Designing a nanobody against a Bacteroidota DUF493 protein

The target, from a DUF493 domain-containing protein of Bacteroidota: MAPSKIPSSDNQEWWDDFKNLLEDQYDFPSLYLFKFIAPKEQMADLKEVFIGNDINVKASSKGKYQSVTSRILVDSSQEIIDIYQRAGSIEGVISL

The starting binder, a nanobody (VHH): QVQLQESGGGLVQAGGSLRLSCAASGNSFSIIAMGWYRQAPGKEREFVAGIEVIDIEYADSVKGRFTISRDNAKNTVYLQMNSLKPEDTAVYYCAAEDDELSGDYWGQGTQVTVSS

Predicted structure:
């Protein structure tokens, strides 16, 4: 519905719940669609999270933000969580 | 497709207040930006206030008088307009951008008339 902040990596209950949701929804390995938005100043760091994978980058209408989209074949729910937590460590990154 | 419906416009005396609403429907996924523009007769459409991701921005002419807010559960953005002036008279349009970043959706507009 709206962009959401990525919880701190130490929010164990939230990440456990997310992991359970992922394991309910996916049989691994599976393609997962990652989509994040960040201030343009943070895009170099955000793109680094996706090194080795194809990405699509788009700019917002006002140009203040850019989104990164990447479809990645992931081997486990933990791999998804690791990517979310790396993206979330970057100030201003929001999951879509 | 996203559809935007503005409401809350009307006639008000200078110094008064109005609250505009803009509800987004048809697409329940992420709207990354919502905002308000206005167009007075014979003038170009101008930006009023907007929320882009988490940032709020206002035109200089409305700072301190207008407040934009968002209710994510209802996919709705509001514009609280206080201390209204005759120069605020315009058709107010809601605009939104979805997470595909493919351009803006626009509402049909709602008339605000501020009498002296």
């Amino acid at each position: 519905m709206a962009p959401s902040k990525i919880p701190s990596s130490d929010n164990q209950e939230w990440w456990d719940d997310f992991k359970n949701l992922l394991e309910d929804q996916y049989d691994f390995p599976s393609l997962y669609l990652f989509k994040f938005i960040a201030p343009k100043e943070q895009m170099a760091d955000l793109k680094e999270v996706f090194i080795g994978n194809d990405i699509n980058v788009k700019a917002s209408s006002k140009g203040k933000y850019q989104s990164v989209t990447s479809r990645i074949l992931v081997d486990s729910s933990q791999e998804i969580i690791d990517i979310y937590q790396r993206a979330g460590s970057i100030e201003g990154v929001i999951s879509l | 497709q996203v559809q935007l419906q503005e409401s809350g416009g009307g006639l008000v005396q200078a110094g008064g207040s109005l609250r505009l609403s803009c509800a987004a429907s048809g697409n329940s996924f992420s709207i990354i930006a919502m905002g308000w523009y206005r167009q007075a007769p014979g003038k170009e459409r101008e930006f009023v206030a907007g929320i882009e991701v988490i940032d709020i921005e206002y035109a200089d002419s409305v700072k301190g008088r207008f407040t934009i807010s968002r209710d994510n559960a209802k996919n709705t953005v509001y514009l609280q307009m206080n201390s209204l002036k005759p120069e605020d008279t315009a058709v107010y349009y809601c605009a939104a951008e979805d997470d595909e970043l493919s351009g803006d959706y626009w509402g049909q507009g709602t008339q605000v008339t501020v009498s002296s």

The site on the target includes the strand residues Lys35, Ile37, Lys58, Ala59, Tyr65, Ser67 and Thr69. Its loops contribute Met1, Ala2, Pro3, Lys5, Ser60, Ser61, Lys62, Lys64, Ile94 and Leu96. Numbering runs sequentially along each chain, not by an antibody scheme.

Every structure and binding outcome here is computed, not measured. Each mutant is built on the baseline, the leading design at that moment. We begin from a nanobody that cannot be placed on the target with confidence.

Suppose a colleague expects S30T in CDR1, with L101N in CDR3, to weaken binding. Do you agree?

Result: predicted binding is stronger, and this mutant becomes the baseline. The binder now has a credible placement, with its Thr30 resting against target Ala2 and Leu96. Threonine adds a methyl group to serine, which may suit these nonpolar neighbours. Binder Asn101 finds no lasting partner, but the replacements arrive together, so neither can claim the gain alone.

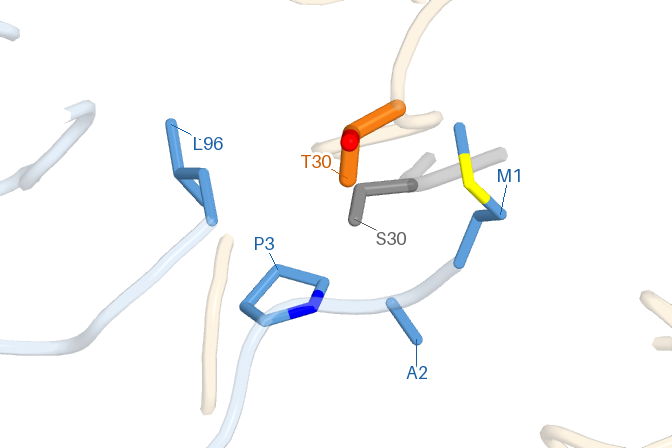
S30T beside target Met1, Ala2, Pro3 and Leu96, with the old side chain gray, the new one orange and target residues blue. Each close-up shows one of several predicted models, with close polar atoms joined by dashes; the discussion ignores those that don't recur across predictions.

What do D98Y and S102D, both in CDR3, do to the bound state?

Result: the modelled bound state is destabilised, so we keep neither. Binder position 98 has no consistent contact as aspartate or tyrosine. The new Asp102 forms a salt bridge with target Lys58, where serine had no regular partner. That looks attractive, and the contacts do not explain the decline.

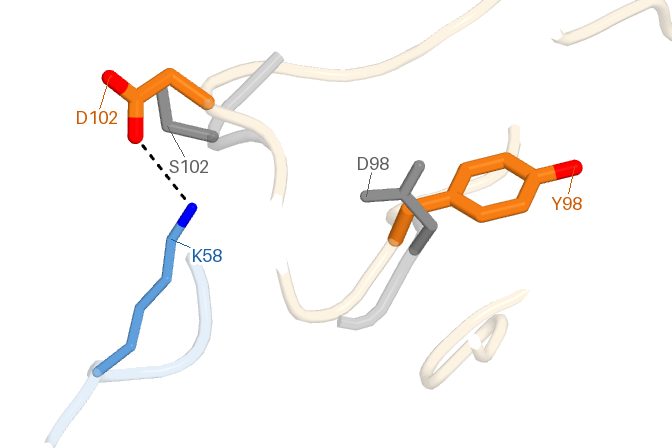
S102D and D98Y, shown with target Lys58.

If we make E97Y and D99G in CDR3, is the binder stronger or weaker?

Result: much weaker by prediction, and the baseline stands. In the baseline, binder Glu97 hydrogen-bonds to the side chain and backbone of target Ser61, while binder Asp99 pairs its charge with target Lys35. The mutant has no reliable placement. Removing both carboxylates plausibly unmoors the loop, and glycine may loosen it further.

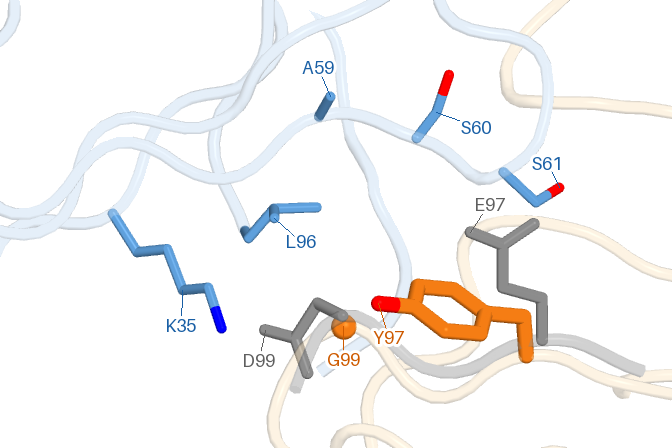
E97Y and D99G with target Lys35, Ser60 and Ser61.

How does a mutant carrying V53I in CDR2 and E100N in CDR3 compare with the baseline?

Result: it is predicted to fall far short, and is dropped. Binder Val53 nestles among target Ile37, Tyr65 and Ile94. Binder Glu100 forms a salt bridge with target Lys35 and a backbone hydrogen bond to target Lys58. After the replacements, no convincing complex emerges. Isoleucine may crowd the hydrophobic patch, the lost charge may matter, or both.

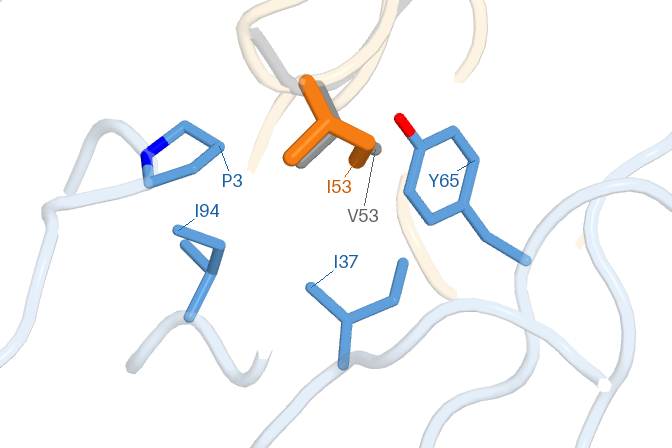
V53I among target Pro3, Ile37, Tyr65 and Ile94.

How would E52D and V53E, neighbours in CDR2, change engagement with the target?

Result: computed engagement weakens greatly, and we retain the baseline. Binder Glu52 hydrogen-bonds to target Ser60 and lies against target Lys62 and Tyr65. Aspartate may be too short to do the same, while glutamate at binder position 53 would bring a charge into nonpolar surroundings. These remain inferences, since the mutant's position is uncertain.

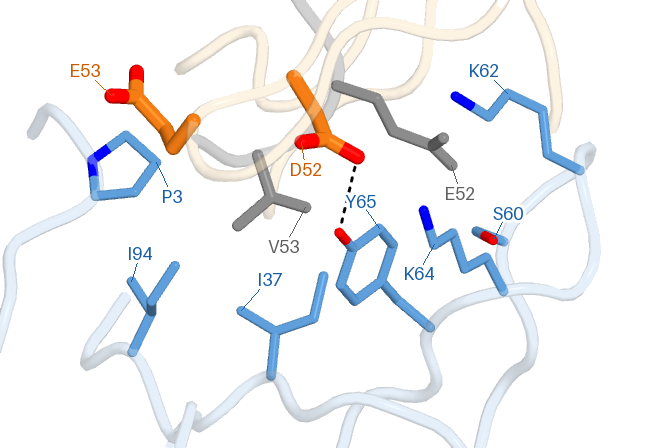
V53E and E52D with target Ile37, Ser60, Lys62, Tyr65 and Ile94.

Someone suggests that S102P with D104L, late in CDR3, binds more poorly than the baseline. Is that so?

Result: no, it is predicted to bind more strongly, and becomes the baseline. Neither old residue held a steady contact. Now binder Pro102 grazes target Lys58, and binder Leu104 grazes target Ser61. The larger changes lie nearby: binder Glu97 gains a salt bridge with target Lys58, and the backbones of binder Asp98 and Asp99 hydrogen-bond to target Lys58 and Ser67 respectively, while binder Glu100 loses its backbone bond. Proline restricts the backbone and leucine removes a charge, so the pair may work by reshaping the loop.

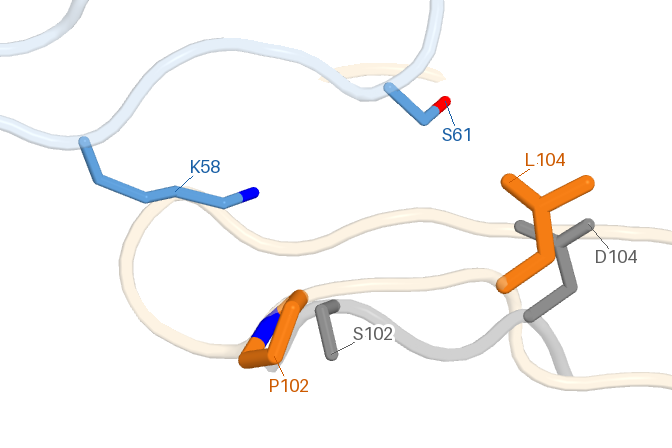
D104L and S102P with target Lys58 and Ser61.

How would you describe the effect of D98Y and N101L, in CDR3, on the bound state?

Result: the computed bound state is stabilised, and both replacements join the baseline. Binder Asp98 and Asn101 had backbone hydrogen bonds to target Lys58, which Tyr98 and Leu101 merely brush. Binder Asp99 now bonds to target Ser67 through its side chain instead of its backbone, and binder Thr30 leaves target Ala2 and Pro3. A better-seated Asp99 might help, though the contacts give no clear account. Notice that D98Y earlier belonged to a losing pair, and N101L undoes half of a winning one.

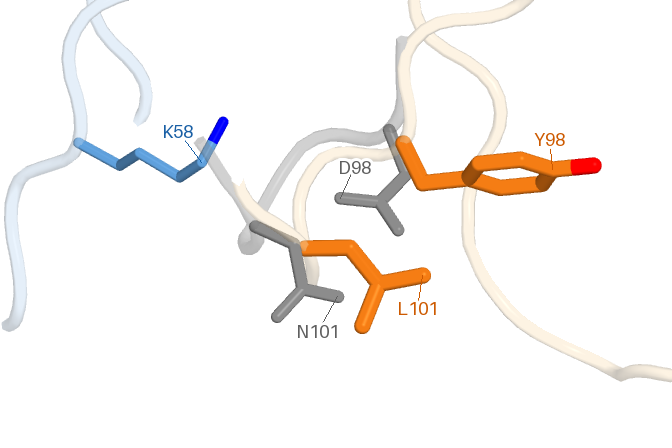
D98Y and N101L next to target Lys58.

With D55Y in CDR2 and D99T in CDR3, would you expect a stronger or weaker binder?

Result: a far weaker one is predicted, so the baseline holds. Binder Asp55 makes a salt bridge with target Lys64 and a hydrogen bond to target Tyr65, while binder Asp99 engages target Lys35 and Ser67. Tyrosine and threonine can hydrogen-bond but cannot balance a lysine's charge, which may be why the mutant finds no dependable docking position.

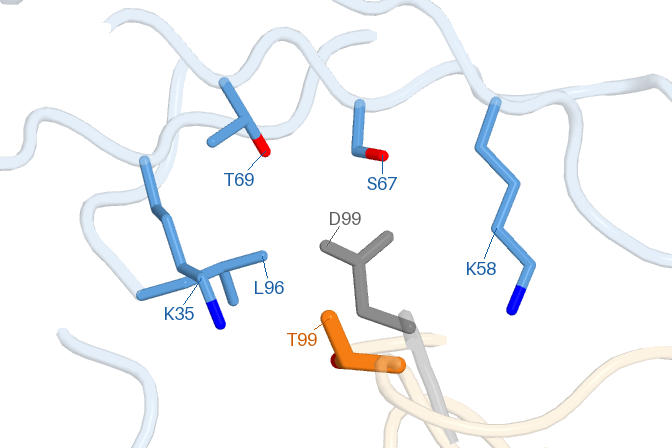
D99T with target Lys35, Lys58 and Ser67.

Weigh D99Y with L101E, both in CDR3, against the baseline. Which comes out ahead?

Result: the baseline, by a wide predicted margin. The mutant cannot be positioned reliably. Tyrosine puts a bulky neutral ring where binder Asp99 met target Lys35. Glutamate at binder position 101, where leucine skimmed target Lys58, preserves the loop's net charge without rescuing it. This suggests that the location of a charge matters.

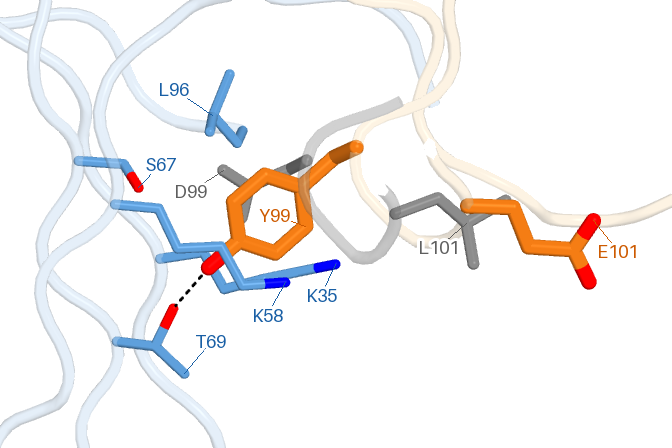
D99Y and L101E with target Lys35, Lys58 and Ser67.

What happens to engagement with T30S in CDR1 and I54E in CDR2?

Result: it weakens in the model, and neither replacement stays. Binder Ser30 still touches target Leu96. Binder Glu54 keeps isoleucine's contact with target Ile94 and adds a salt bridge to target Lys5, while binder Phe29 and Ile31 gain backbone bonds with target Met1. However, binder Glu97 loses its salt bridge to target Lys58 and its packing against target Ser60. Those losses may outweigh the gains.

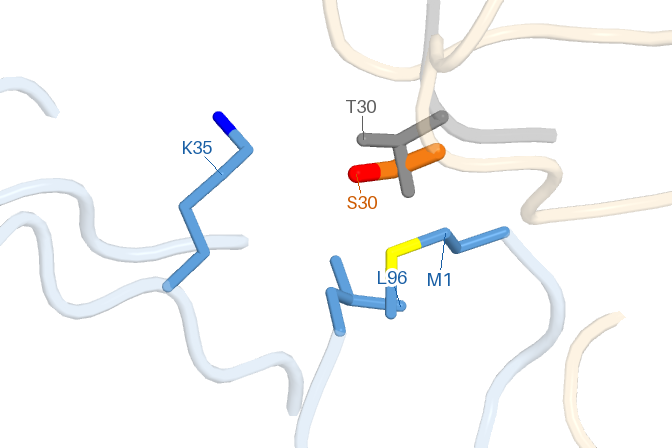
T30S with target Met1, Lys35 and Leu96.

A colleague thinks I31T in CDR1, with D99S in CDR3, will weaken binding. What is your opinion?

Result: the prediction agrees, showing a large loss, and the baseline remains. Binder Ile31 only brushed target Met1 and Pro3, whereas Thr31 bonds backbone to backbone with that methionine. Binder Ser99 makes a backbone bond to target Lys58 but gives up aspartate's hold on target Lys35 and Ser67. Binder Glu97 also loses its salt bridge. Backbone bonds appear to be poor compensation for these charge pairs.

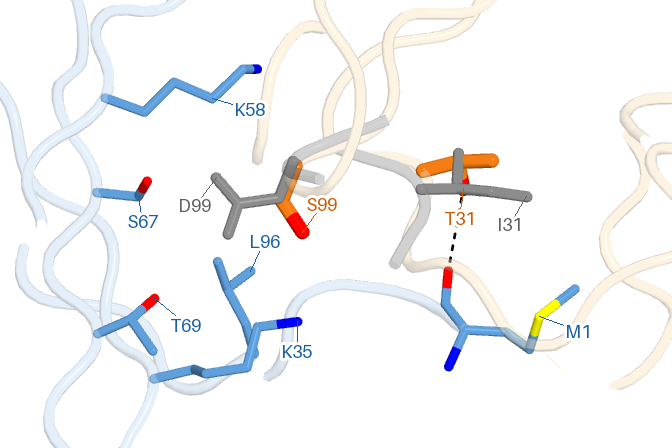
D99S and I31T with target Met1, Lys35, Lys58 and Ser67.

How does the bound state respond to V53D in CDR2 and E97L in CDR3?

Result: it is predicted to be severely destabilised, and we discard the mutant. The binder docks differently. Its Asp53 pairs with target Lys58, formerly the partner of its Glu97, and its Leu97 lies against target Tyr65 and Ile94, formerly covered by its Val53. Swapping the chemistry swaps the partners, which suggests that each target patch has a preferred kind of side chain.

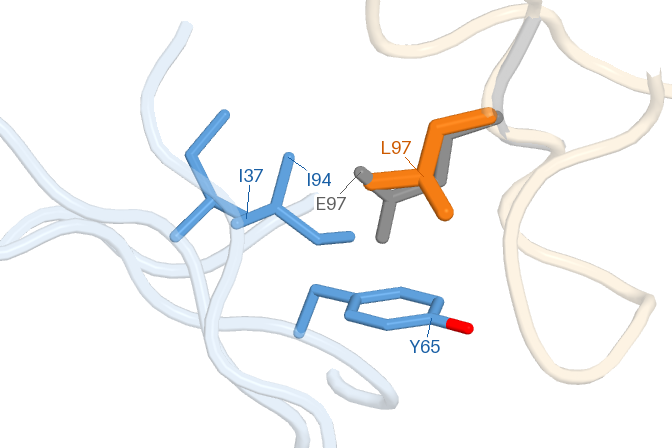
E97L with target Ile37, Tyr65 and Ile94, the old binder laid onto the new pose.

Do I54R in CDR2 and D99E in CDR3 give a stronger or weaker binder?

Result: much weaker, as computed, so nothing carries forward. Binder Arg54 still contacts target Ile94 but brings a positive charge close to target Lys5. Binder Glu99 keeps the links to target Lys35 and Ser67 and also reaches target Lys58 and Leu96. Meanwhile binder Thr30 and Ile32 lose that leucine, and binder Glu97 loses its salt bridge. Repulsion, displacement by the longer acid, or both could be responsible.

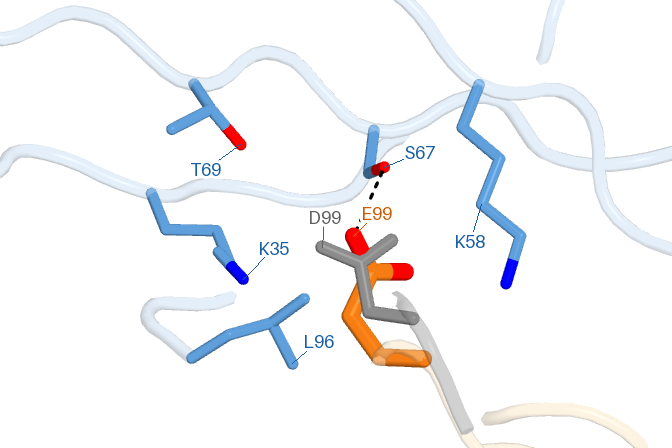
D99E with target Lys35, Lys58, Ser67 and Leu96.

How do you rate T30Y in CDR1, with I54E in CDR2, against the baseline?

Result: it is expected to underperform badly, and is set aside. Binder Tyr30 extends beyond target Leu96 to target Pro3 and Ile37. Binder Glu54 now only skims target Tyr65 and Ile94, with no salt bridge. The binder's Ile32, Val53 and Asn72 lose their packing against target Leu96, Ile94 and Ala2 respectively. The large ring may win its contacts at the expense of other residues.

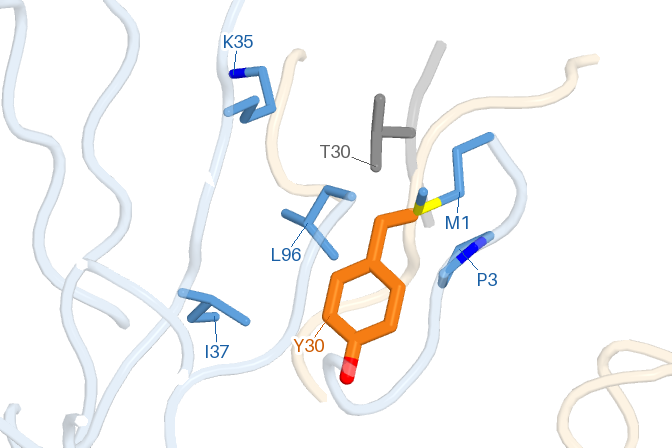
T30Y with target Pro3, Ile37 and Leu96.

How would I31Q in CDR1 and D55W in CDR2 alter engagement?

Result: modelled engagement drops sharply, leaving the baseline in place. Binder Gln31 turns a glancing contact with target Met1 into a backbone hydrogen bond, and binder Ile54 gains target Pro3. Binder Trp55 leans on target Tyr65, but aspartate's hydrogen bond to that tyrosine and its salt bridge with target Lys64 are gone. Aromatic packing seems an inadequate substitute here.

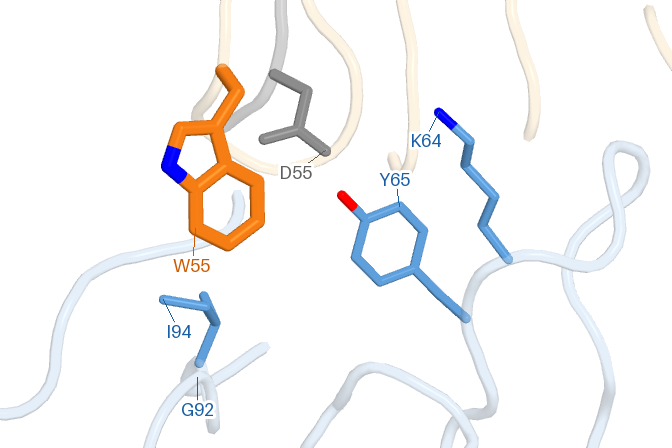
D55W with target Lys64, Tyr65, Gly92 and Ile94.

Is it true, as a colleague suspects, that E52L with E57D in CDR2 binds more poorly?

Result: yes, predicted binding is weaker, and both are left behind. Binder Leu52 preserves the packing against target Lys62 and Tyr65, but its side chain cannot hydrogen-bond to target Ser60. Binder Asp57 loses the salt bridge that glutamate made with target Lys62, presumably because it is a methylene shorter. Keeping a charge does not guarantee keeping its partner.

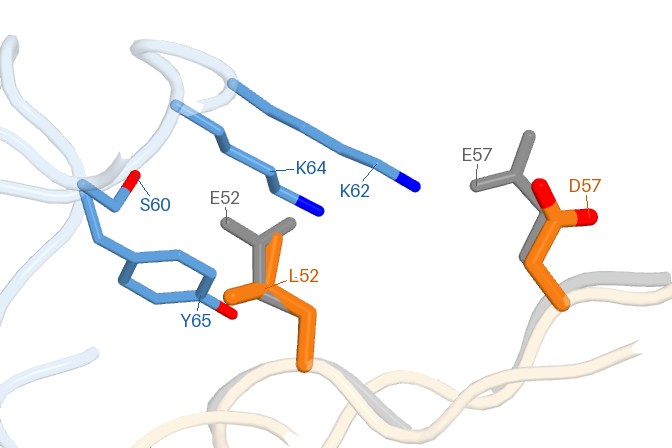
E52L and E57D with target Ser60, Lys62, Lys64 and Tyr65.

What is the impact on the bound state of E52R in CDR2 and E100D in CDR3?

Result: it is greatly destabilised in the prediction, and the baseline is unchanged. No trustworthy arrangement is found. Arginine at binder position 52 would place a positive charge beside target Lys62, where glutamate sat, so repulsion is a reasonable guess. Binder Glu100 had only marginal contact with target Lys35, although shortening it may also contribute.

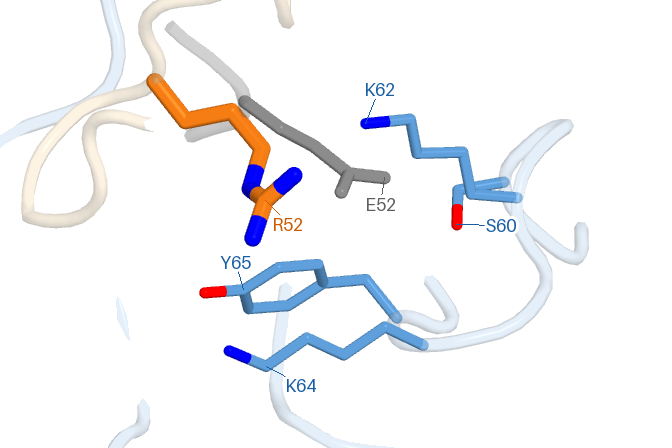
E52R with target Ser60, Lys62, Lys64 and Tyr65, the mutant laid onto the earlier design's pose.

If we make T30V in CDR1 and L101P in CDR3, would you call the binder stronger or weaker?

Result: far weaker in the model, so we adopt neither. Binder Val30 keeps target Leu96 and adds target Lys35, while binder Pro101 loses leucine's light touch on target Lys58. Binder Phe29 and Ile31 again gain backbone bonds with target Met1, and binder Glu97 again loses its salt bridge. Proline may distort CDR3, or the missing threonine hydroxyl may matter.

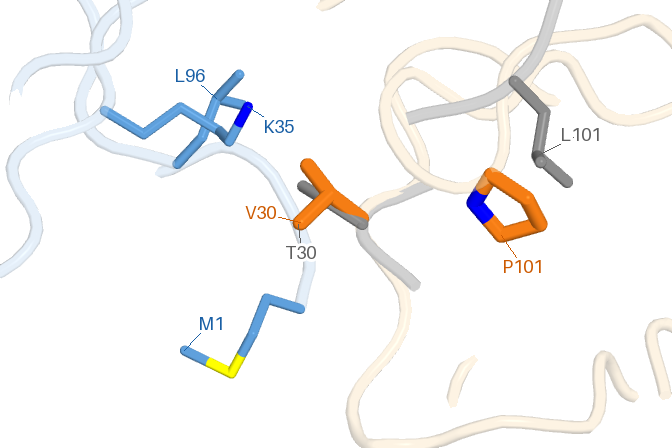
T30V and L101P with target Met1, Lys35 and Leu96.

How does I54G in CDR2, with Y98T in CDR3, measure up to the baseline?

Result: it is predicted to do much worse, and is not kept. Its placement on the target becomes uncertain. Glycine removes the side chain that met target Ile94 and may make CDR2 more flexible. Binder Tyr98 hardly contacted target Lys58, but replacing it could still affect the shape of CDR3.

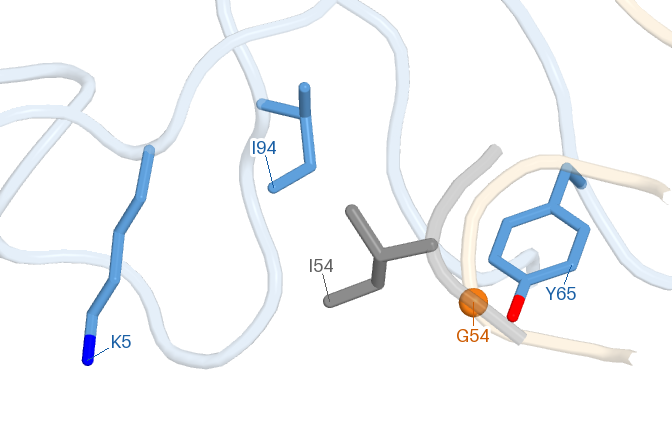
I54G with target Lys5, Tyr65 and Ile94.

The best design overall is therefore the baseline reached with D98Y and N101L. It differs from the start by S30T, D98Y, S102P and D104L, since position 101 has returned to leucine. It is predicted to bind far better than the starting nanobody, with moderate confidence in the modelled interface.

Its sequence: QVQLQESGGGLVQAGGSLRLSCAASGNSFTIIAMGWYRQAPGKEREFVAGIEVIDIEYADSVKGRFTISRDNAKNTVYLQMNSLKPEDTAVYYCAAEYDELPGLYWGQGTQVTVSS

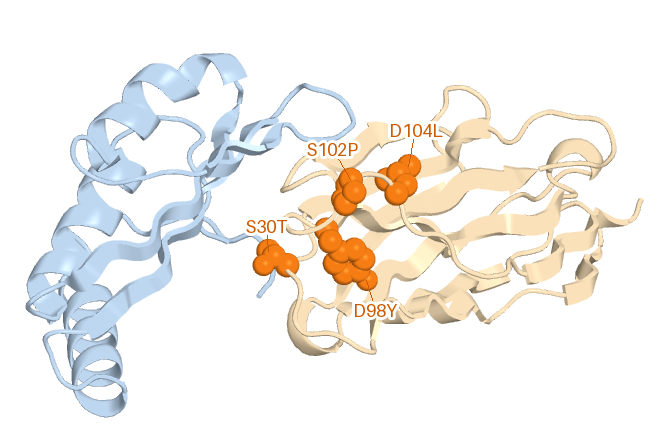
The whole final complex, with the target pale blue, the binder pale orange and side chains that differ from the start as orange spheres.

What, then, does this target want from a binder? Because the replacements came in pairs, the preferences of individual positions are inferred. The predictions favor acids placed precisely against the target's lysines: binder Asp55 with target Lys64, binder Glu57 with target Lys62, binder Glu97 with target Lys58, and binder Asp99 with target Lys35. Hydrogen bonds reinforce them, running from the binder's Glu52, Asp55, Glu97 and Asp99 to the target's Ser60, Tyr65, Ser61 and Ser67 respectively. Every mutant that replaces Asp99 fares far worse, even with glutamate.

The predictions also favor modest, largely nonpolar side chains over the hydrophobic patch. The binder's Thr30 and Ile32 cover target Leu96, its Val53 sits among target Pro3, Ile37, Tyr65 and Ile94, and its Ile54 shares target Ile94. In CDR3, Tyr98, Leu101, Pro102 and Leu104 make little contact and may serve to position the acids.

They disfavor charge or extra bulk at binder position 53, positive residues facing the target's lysines, and removing or resizing the paired acids. Above all, they favor preserving the contacts already in place, since a new salt bridge or a larger packing surface can still accompany weaker predicted binding.